Designing a minibinder for the signal recognition particle 19 kDa protein of Ignisphaera

Target sequence: MDAIMDVKILWMHYFDCSLPRRLGRKLPKHLCIERPKPDEILDACKEIGISCEYLENKKYPRIWYKLSGMILAHTAERKYQLLKKIAVIMLKRRRSKTST

Starting binder sequence: SDDDMSPEENRREFRMVSRVILSFLREKGYSEENIEEVRRLRKEVYREAIKNGENPGDKFIVETRKKLGF

The two are predicted to dock like this:
Amino acid sequence: MDAIMDVKILWMHYFDCSLPRRLGRKLPKHLCIERPKPDEILDACKEIGISCEYLENKKYPRIWYKLSGMILAHTAERKYQLLKKIAVIMLKRRRSKTST
Amino acid sequence: SDDDMSPEENRREFRMVSRVILSFLREKGYSEENIEEVRRLRKEVYREAIKNGENPGDKFIVETRKKLGF
């Protein structure tokens, strides 16, 4: 019970190929996702078997919503390892969608 | 390292997290008293997280959930 109280924030900009590292991208170019969507991260969470939820900042929909949104991942896993796992799944799923 | 954040980056991310959480609480109908209790957590949570080398936003969400149970 207590171990599942850990939360890791996954900002959308952590994954985004369209952003330089100085603007918040955490993943290298070969692992990042072009303009990632929240549902893609949530679906990856389900595949990994962790609980994730999306919190949108509806009151301040200015420049930040084009750069980032916030996912809460309920896990004790180290953040960078989690980012890599999610990104691999997202890339795999995008490649499957573009097979047509 | 690649994971290190400057003090300014930490503060910026923490402000964003705080805005999202407080907005979420209002959307869910929490009282203004509950929301004020969560707002009062910010300074101590930030200070403690930085002291311990933790991400302040991650810690703030954990502490908010402990206080209010969301």

All structures and binding outcomes here are computed predictions, and none comes from an assay.

Problem. The starting binder is the first parent. Its R12, in helix 1, has no steady target contact. In helix 3, G57 grazes target I9, while D58 rests on target V7 and K8, hydrogen-bonds to the I9 backbone and pairs with K79. How do R12E, G57S and D58E together affect the predicted favourability of binding?

Solution. It goes up, and this mutant becomes the parent. E12 forms a salt bridge with target K66, and S57 still only grazes I9. E58 keeps the aspartate's contacts and also packs against I9. Acidic side chains plausibly suit these lysines, though no single change can take the credit.

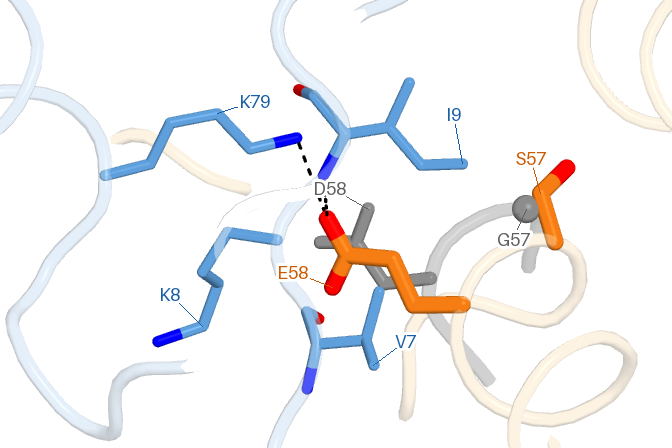
D58E and G57S beside target V7, K8, I9 and K79, with old side chains gray, new ones orange and target residues blue. Here and below, any dashes link polar atoms that lie close in one sampled model; the discussion ignores those that don't recur across predictions.

Problem. Binder I61, in helix 3, sits against target V7, I9 and L72. Does I61Q tend to improve or spoil predicted binding?

Solution. It spoils it badly, and the parent stays. No reliable bound arrangement emerges. These target strand residues form a greasy patch, where a polar amide would probably lose its water without finding hydrogen-bond partners.

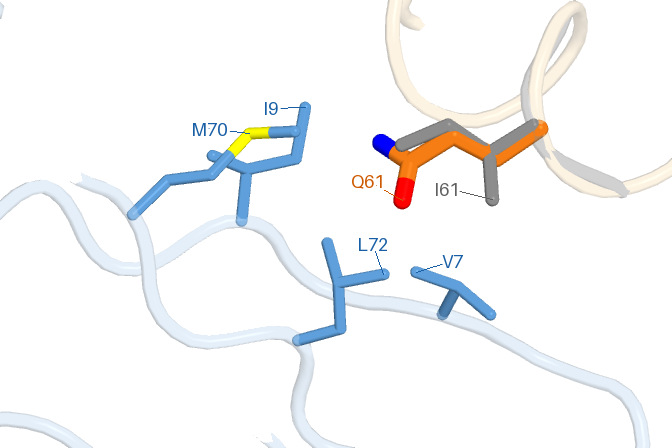
I61Q laid onto the parent's pose, near target V7, I9, M70 and L72.

Problem. Binder F24, in helix 1, has no lasting contact with the target in this parent. Does F24R leave the predicted affinity intact?

Solution. No, predicted affinity actually increases, and R24 is carried forward. It packs against target L55, and binder D2 gains a salt bridge with target K8. Arginine may fit because its long stem can lie on leucine while its charged tip stays in water.

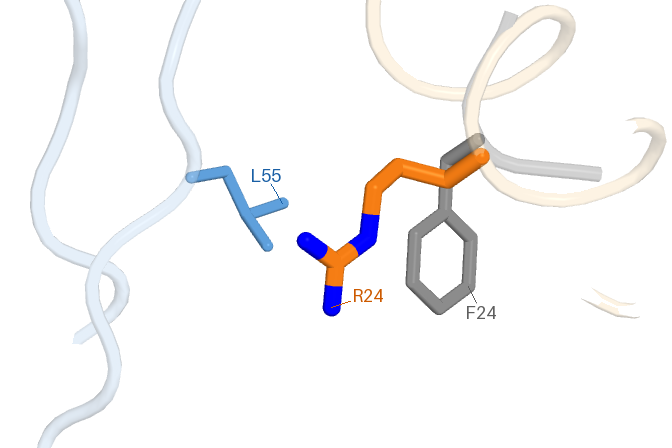
F24R beside target L55.

Problem. Binder S57 brushes target I9, and I61 covers target V7, I9 and L72. Would you expect S57V with I61L to destabilise the complex?

Solution. Yes, the modelled complex is greatly destabilised, and neither change is kept. The binder docks differently, with L61 on target M5 and V57 making no steady contact. Hydrophobicity alone seems insufficient: the patch may need isoleucine's shape, or valine may crowd position 57.

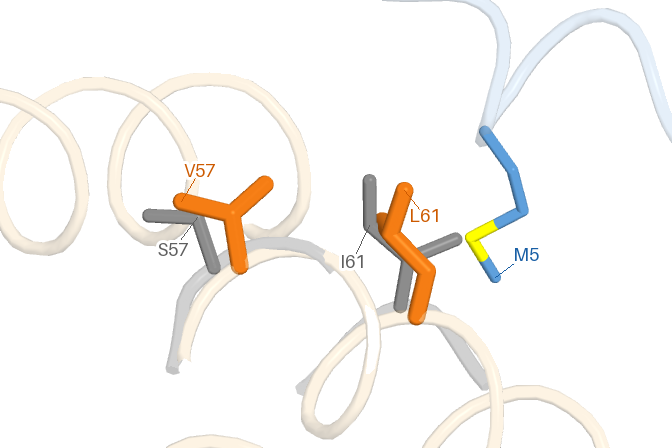
I61L and S57V near target M5, with the parent laid onto the mutant's pose.

Problem. Binder R19, in helix 1, leans on target Y60. I61 covers the greasy patch, and R65, a turn further along helix 3, pairs with target E53 and hydrogen-bonds to H74. Should R19Q, I61S and R65V together be considered a gain-of-binding mutant?

Solution. No, it loses much predicted binding and yields no trustworthy pose, so the parent stands. Serine probably leaves the patch uncovered, and valine cannot supply arginine's polar bonds. The share of each change is unknown.

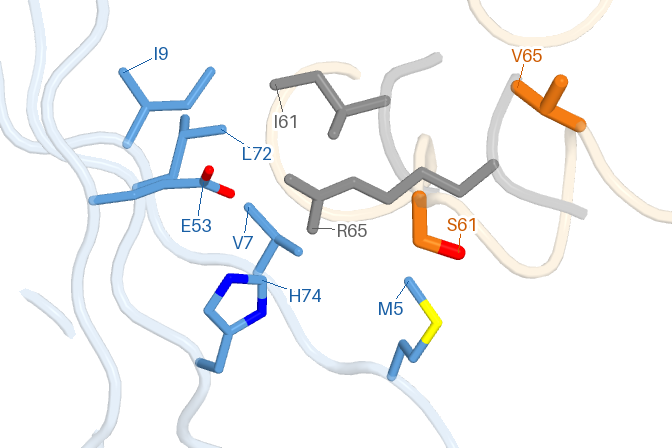
R65V and I61S laid onto the parent's pose, near target V7, I9, E53, L72 and H74.

Problem. Binder M16, in helix 1, packs against target W11 and L67. S57 grazes target I9, and E58 engages target V7, K8, I9 and K79. How is the predicted favourability of binding affected by M16Y, S57G and E58D?

Solution. It goes down sharply, with no dependable pose, and the mutant is dropped. G57 and D58 both occur in the starting binder, which does dock. That casts suspicion on a rigid tyrosine replacing flexible methionine, although the reversions may also cost something.

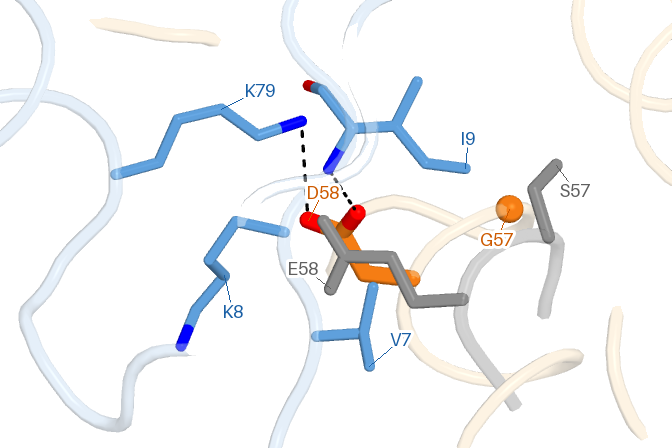
E58D and S57G near target V7, K8, I9 and K79.

Problem. Binder R24 lies against target L55. Does R24K tend to improve or spoil predicted binding?

Solution. It seems to do neither, and the parent keeps arginine. K24 touches L55 only lightly, which suggests that a long, flexible, positive side chain matters more here than close packing.

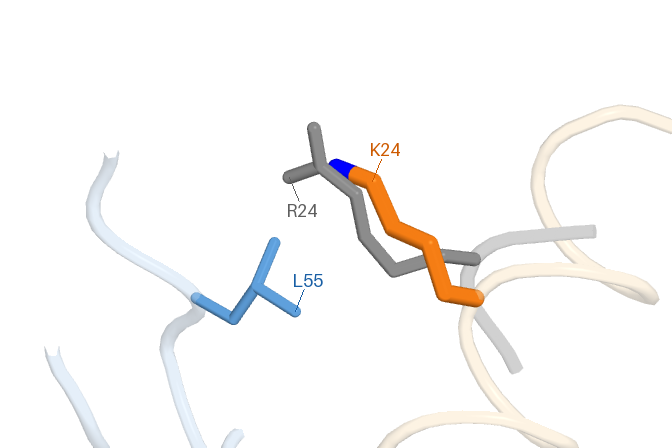
R24K beside target L55.

Problem. Binder V20, in helix 1, nestles against target L55, N57 and M70, while E58 holds the target's I9 backbone and K79. Do V20I and E58D leave the predicted affinity intact?

Solution. No, predicted affinity drops steeply, and the parent is retained. No convincing complex forms. The shorter aspartate may reach its partners less comfortably, but it makes those bonds in the starting binder, so the contacts do not fully explain the loss.

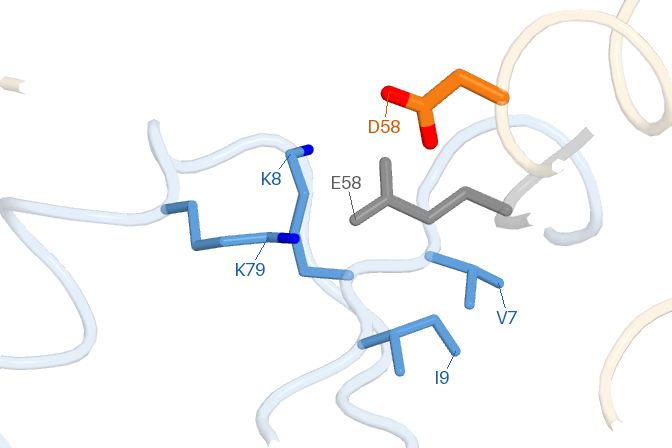
E58D near target V7, K8, I9 and K79.

Problem. Along binder helix 1, R19 rests on target Y60, I21 grazes target L55, and R24 packs against that same leucine. Would you expect R19L, I21M and R24I to destabilise the complex?

Solution. Yes, the complex is likely destabilised, and the changes are discarded. The binder shifts: L19 just brushes target I63, M21 and I24 find no steady partner, and binder D2 loses its hold on target K8, R78 and K79. This edge of the interface seems to profit little from greasy replacements for its arginines.

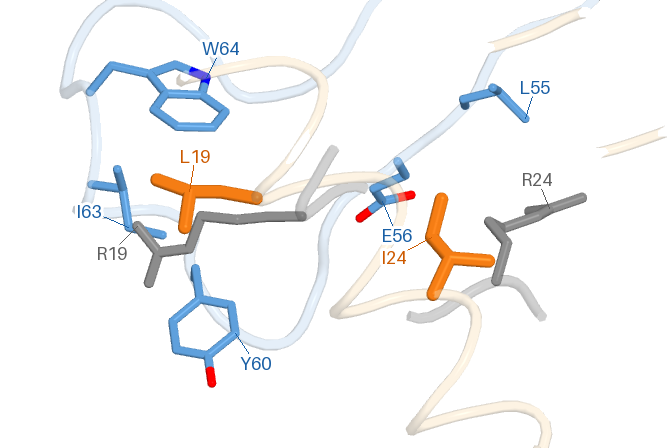
R19L and R24I near target L55, E56, Y60, I63 and W64.

Problem. The parent still has R24 against target L55. Should R24Y be considered a gain-of-binding change?

Solution. No, it loses predicted binding, so arginine stays. Y24 also packs against L55, and binder V20 and I21 gain contacts with target W11 and M70, respectively. However, binder D2 and D3 lose their salt bridges to target K8 and K79. Like phenylalanine, tyrosine fares worse than arginine, perhaps because a ring seats the binder in a way that weakens these distant pairs.

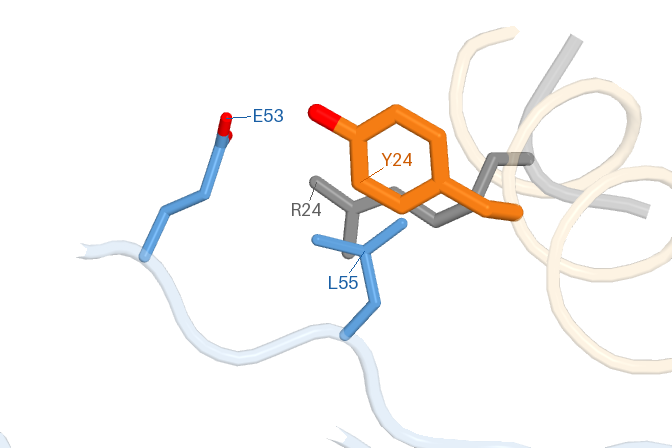
R24Y beside target E53 and L55.

Problem. Binder E58 packs against target V7, K8 and I9, with polar bonds to the I9 backbone and K79. How does E58L affect the predicted favourability of binding?

Solution. It goes down, and E58 is kept. Leucine packs against target I4, V7 and I9 but makes neither polar bond. Helix 1 gains some packing, while binder V62 loses target V7. The extra greasy contact apparently cannot repay the loss of the carboxylate.

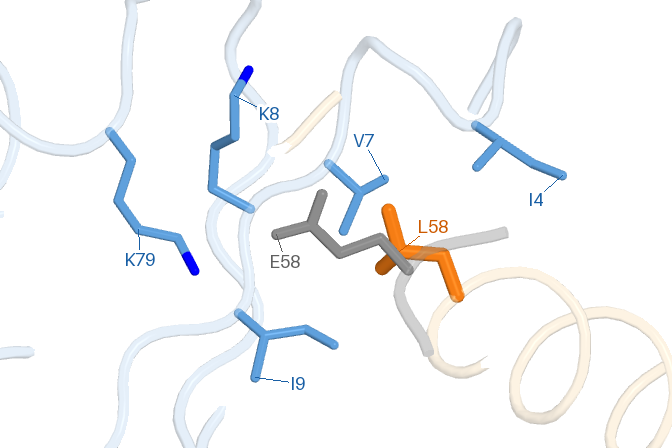
E58L among target I4, V7, K8, I9 and K79.

Problem. Binder D2, in the N-terminal loop, pairs with target K8, rests on R78 and hydrogen-bonds to the K79 backbone. E58 binds nearby, while T64 in helix 3 has no steady target contact. Do D2E, E58D and T64A tend to improve or spoil predicted binding?

Solution. They spoil it severely, leaving no credible pose, and the parent remains. Both acids keep their charge but change length, so reach may matter. E58D again accompanies a large loss, though never as the only change.

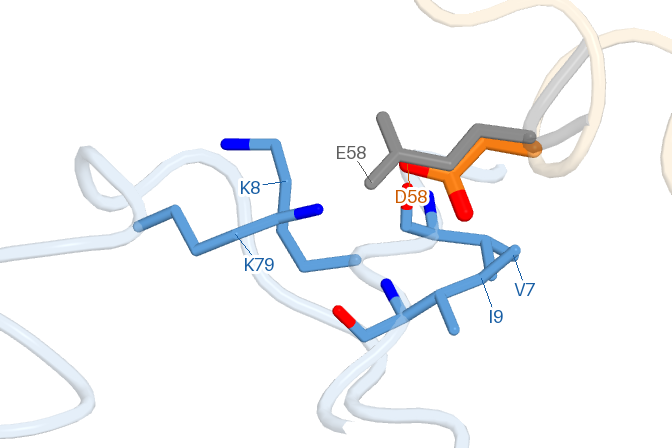
E58D laid onto the parent's pose, near target V7, K8, I9 and K79.

Problem. Binder V20 touches target L55, N57 and M70, and S23, a turn along helix 1, has no regular partner. Do V20I and S23D leave the predicted affinity intact?

Solution. No, predicted affinity rises, and this mutant is the new parent. I20 keeps valine's contacts and also reaches target W11. D23 lightly touches target K59, and binder R24 gains a salt bridge with target E53. Fuller packing and complementary charge may both help. Isoleucine is evidently acceptable here, which points toward E58D in their earlier pairing.

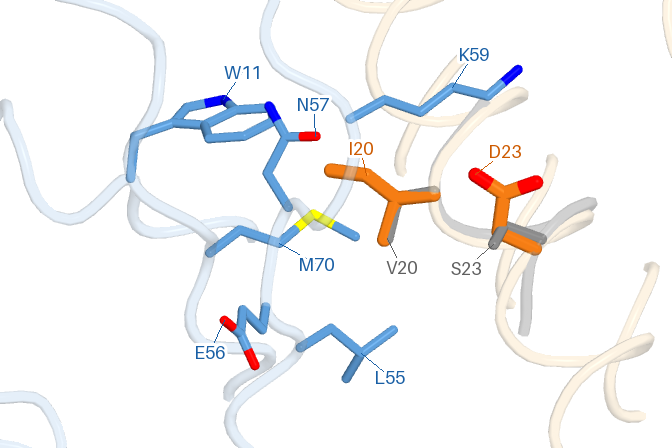
V20I and S23D near target W11, L55, N57, K59 and M70.

Problem. Binder E13, in helix 1, packs against and hydrogen-bonds to target W11. I61 covers target V7, I9 and L72, and R65 binds target E53 and H74. Would you expect E13D, I61K and R65I to destabilise the complex?

Solution. Yes, it is predicted to be less stable, and the parent stays. The binder adopts another pose, with D13 pairing with target K79 and I65 on target M5. K61 hydrogen-bonds to the target backbone at M5 and V7 but lies near the like charge of K8. These contacts seem a poor trade for the original ones.

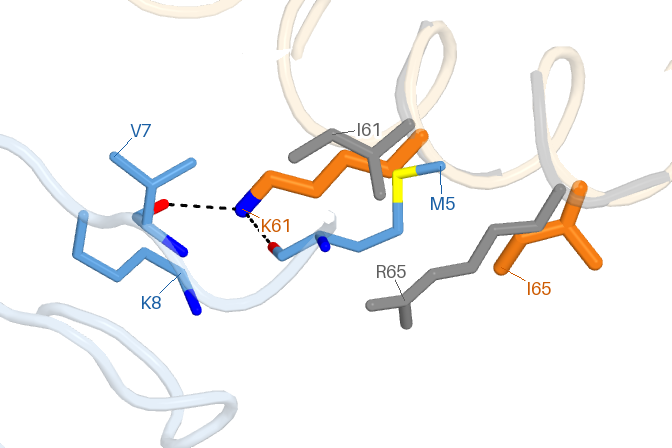
I61K and R65I near target M5, V7 and K8, with the parent laid onto the mutant's pose.

Problem. In this parent, binder R19 lies against target K59. Should R19Q be considered a gain-of-binding change?

Solution. No, predicted binding is about the same, and R19 is retained. Q19 only skims target K59 and Y60, while binder D23 gains a salt bridge with K59 and binder V17 packs against target I9. These shifts may offset one another. The result suggests that I61S and R65V drove the earlier loss involving R19Q.

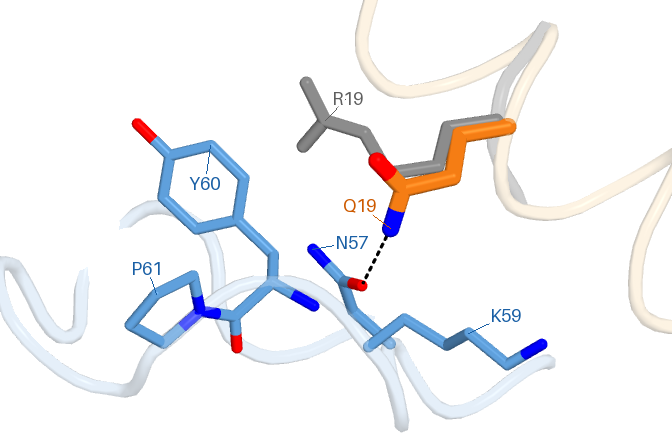
R19Q near target N57, K59, Y60 and P61.

Problem. Binder I61 still covers target V7, I9 and L72. With I20 and D23 now present, how does I61Q affect the predicted favourability of binding?

Solution. It again goes down sharply, and isoleucine stays. The binder settles differently, with Q61 merely brushing target D6, K8 and A76. The improvements in helix 1 apparently cannot make up for a polar residue facing this patch.

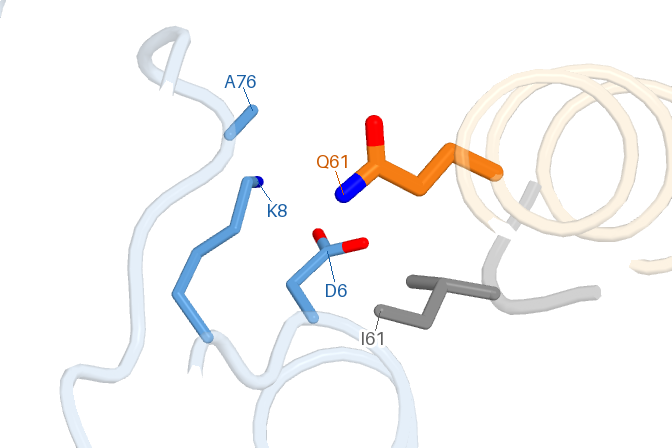
I61Q near target D6, K8 and A76, with the parent laid onto the mutant's pose.

Problem. Binder N55, in the loop before helix 3, grazes target K79, and E58 pairs with that lysine while holding the target strand at V7 to I9. Do N55Q and E58K tend to improve or spoil predicted binding?

Solution. They spoil it greatly, and neither is kept. In the altered pose, Q55 skims target K8 and A76, and K58 has no steady contact. Reversing the charge probably replaces attraction with repulsion near target K8 and K79.

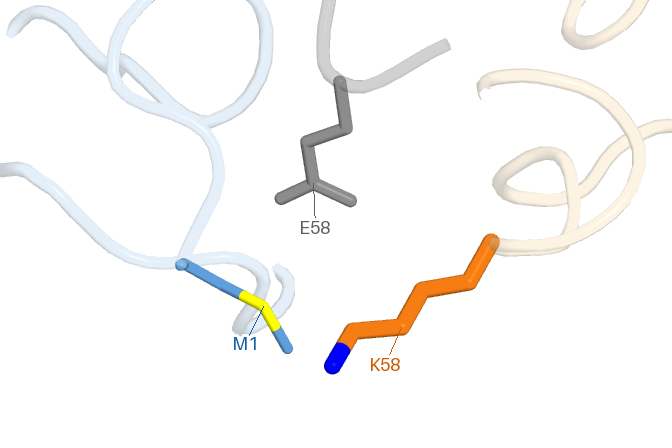
E58K with target M1, the parent laid onto the mutant's pose.

The best design carries R12E, V20I, S23D, F24R, G57S and D58E. It is predicted to bind far better than the starting binder, with a confidently modelled interface.

Final binder sequence: SDDDMSPEENREEFRMVSRIILDRLREKGYSEENIEEVRRLRKEVYREAIKNGENPSEKFIVETRKKLGF

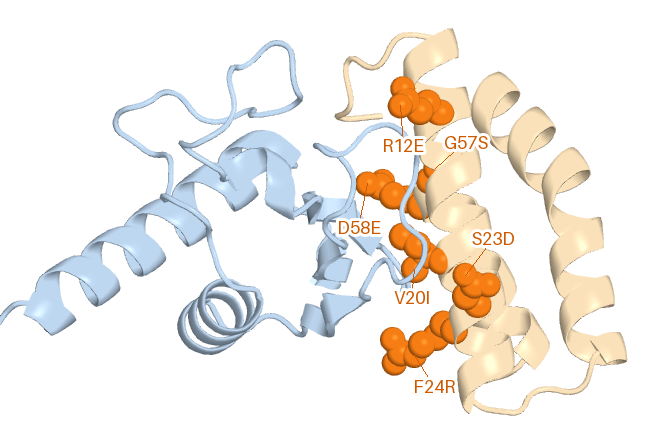
The final complex, with the target pale blue, the binder pale orange and side chains that differ from the start as orange spheres.

The predictions favor a hydrophobic core laid across the target's strands. Binder I61 covers target V7, I9 and L72, with V62 beside it on M5 and V7. From helix 1, M16, V17 and I20 gather around target W11, which E13 hydrogen-bonds, and I20 extends to L55 and M70.

Around that core, they favor matched charges. Binder E58 pairs with target K79 and holds the I9 backbone, while D2, D3 and E27 meet target K8, K79 and K58, respectively. Binder R24 and R65 pair with target E53. Position 24 prefers a long, positive side chain, and position 19 tolerates glutamine.

The predictions argue against a polar residue at 61, a ring at 24 and loss of the acid at 58. Even leucine at 61 and aspartate at 58 deserve caution, although their losses come only alongside other changes.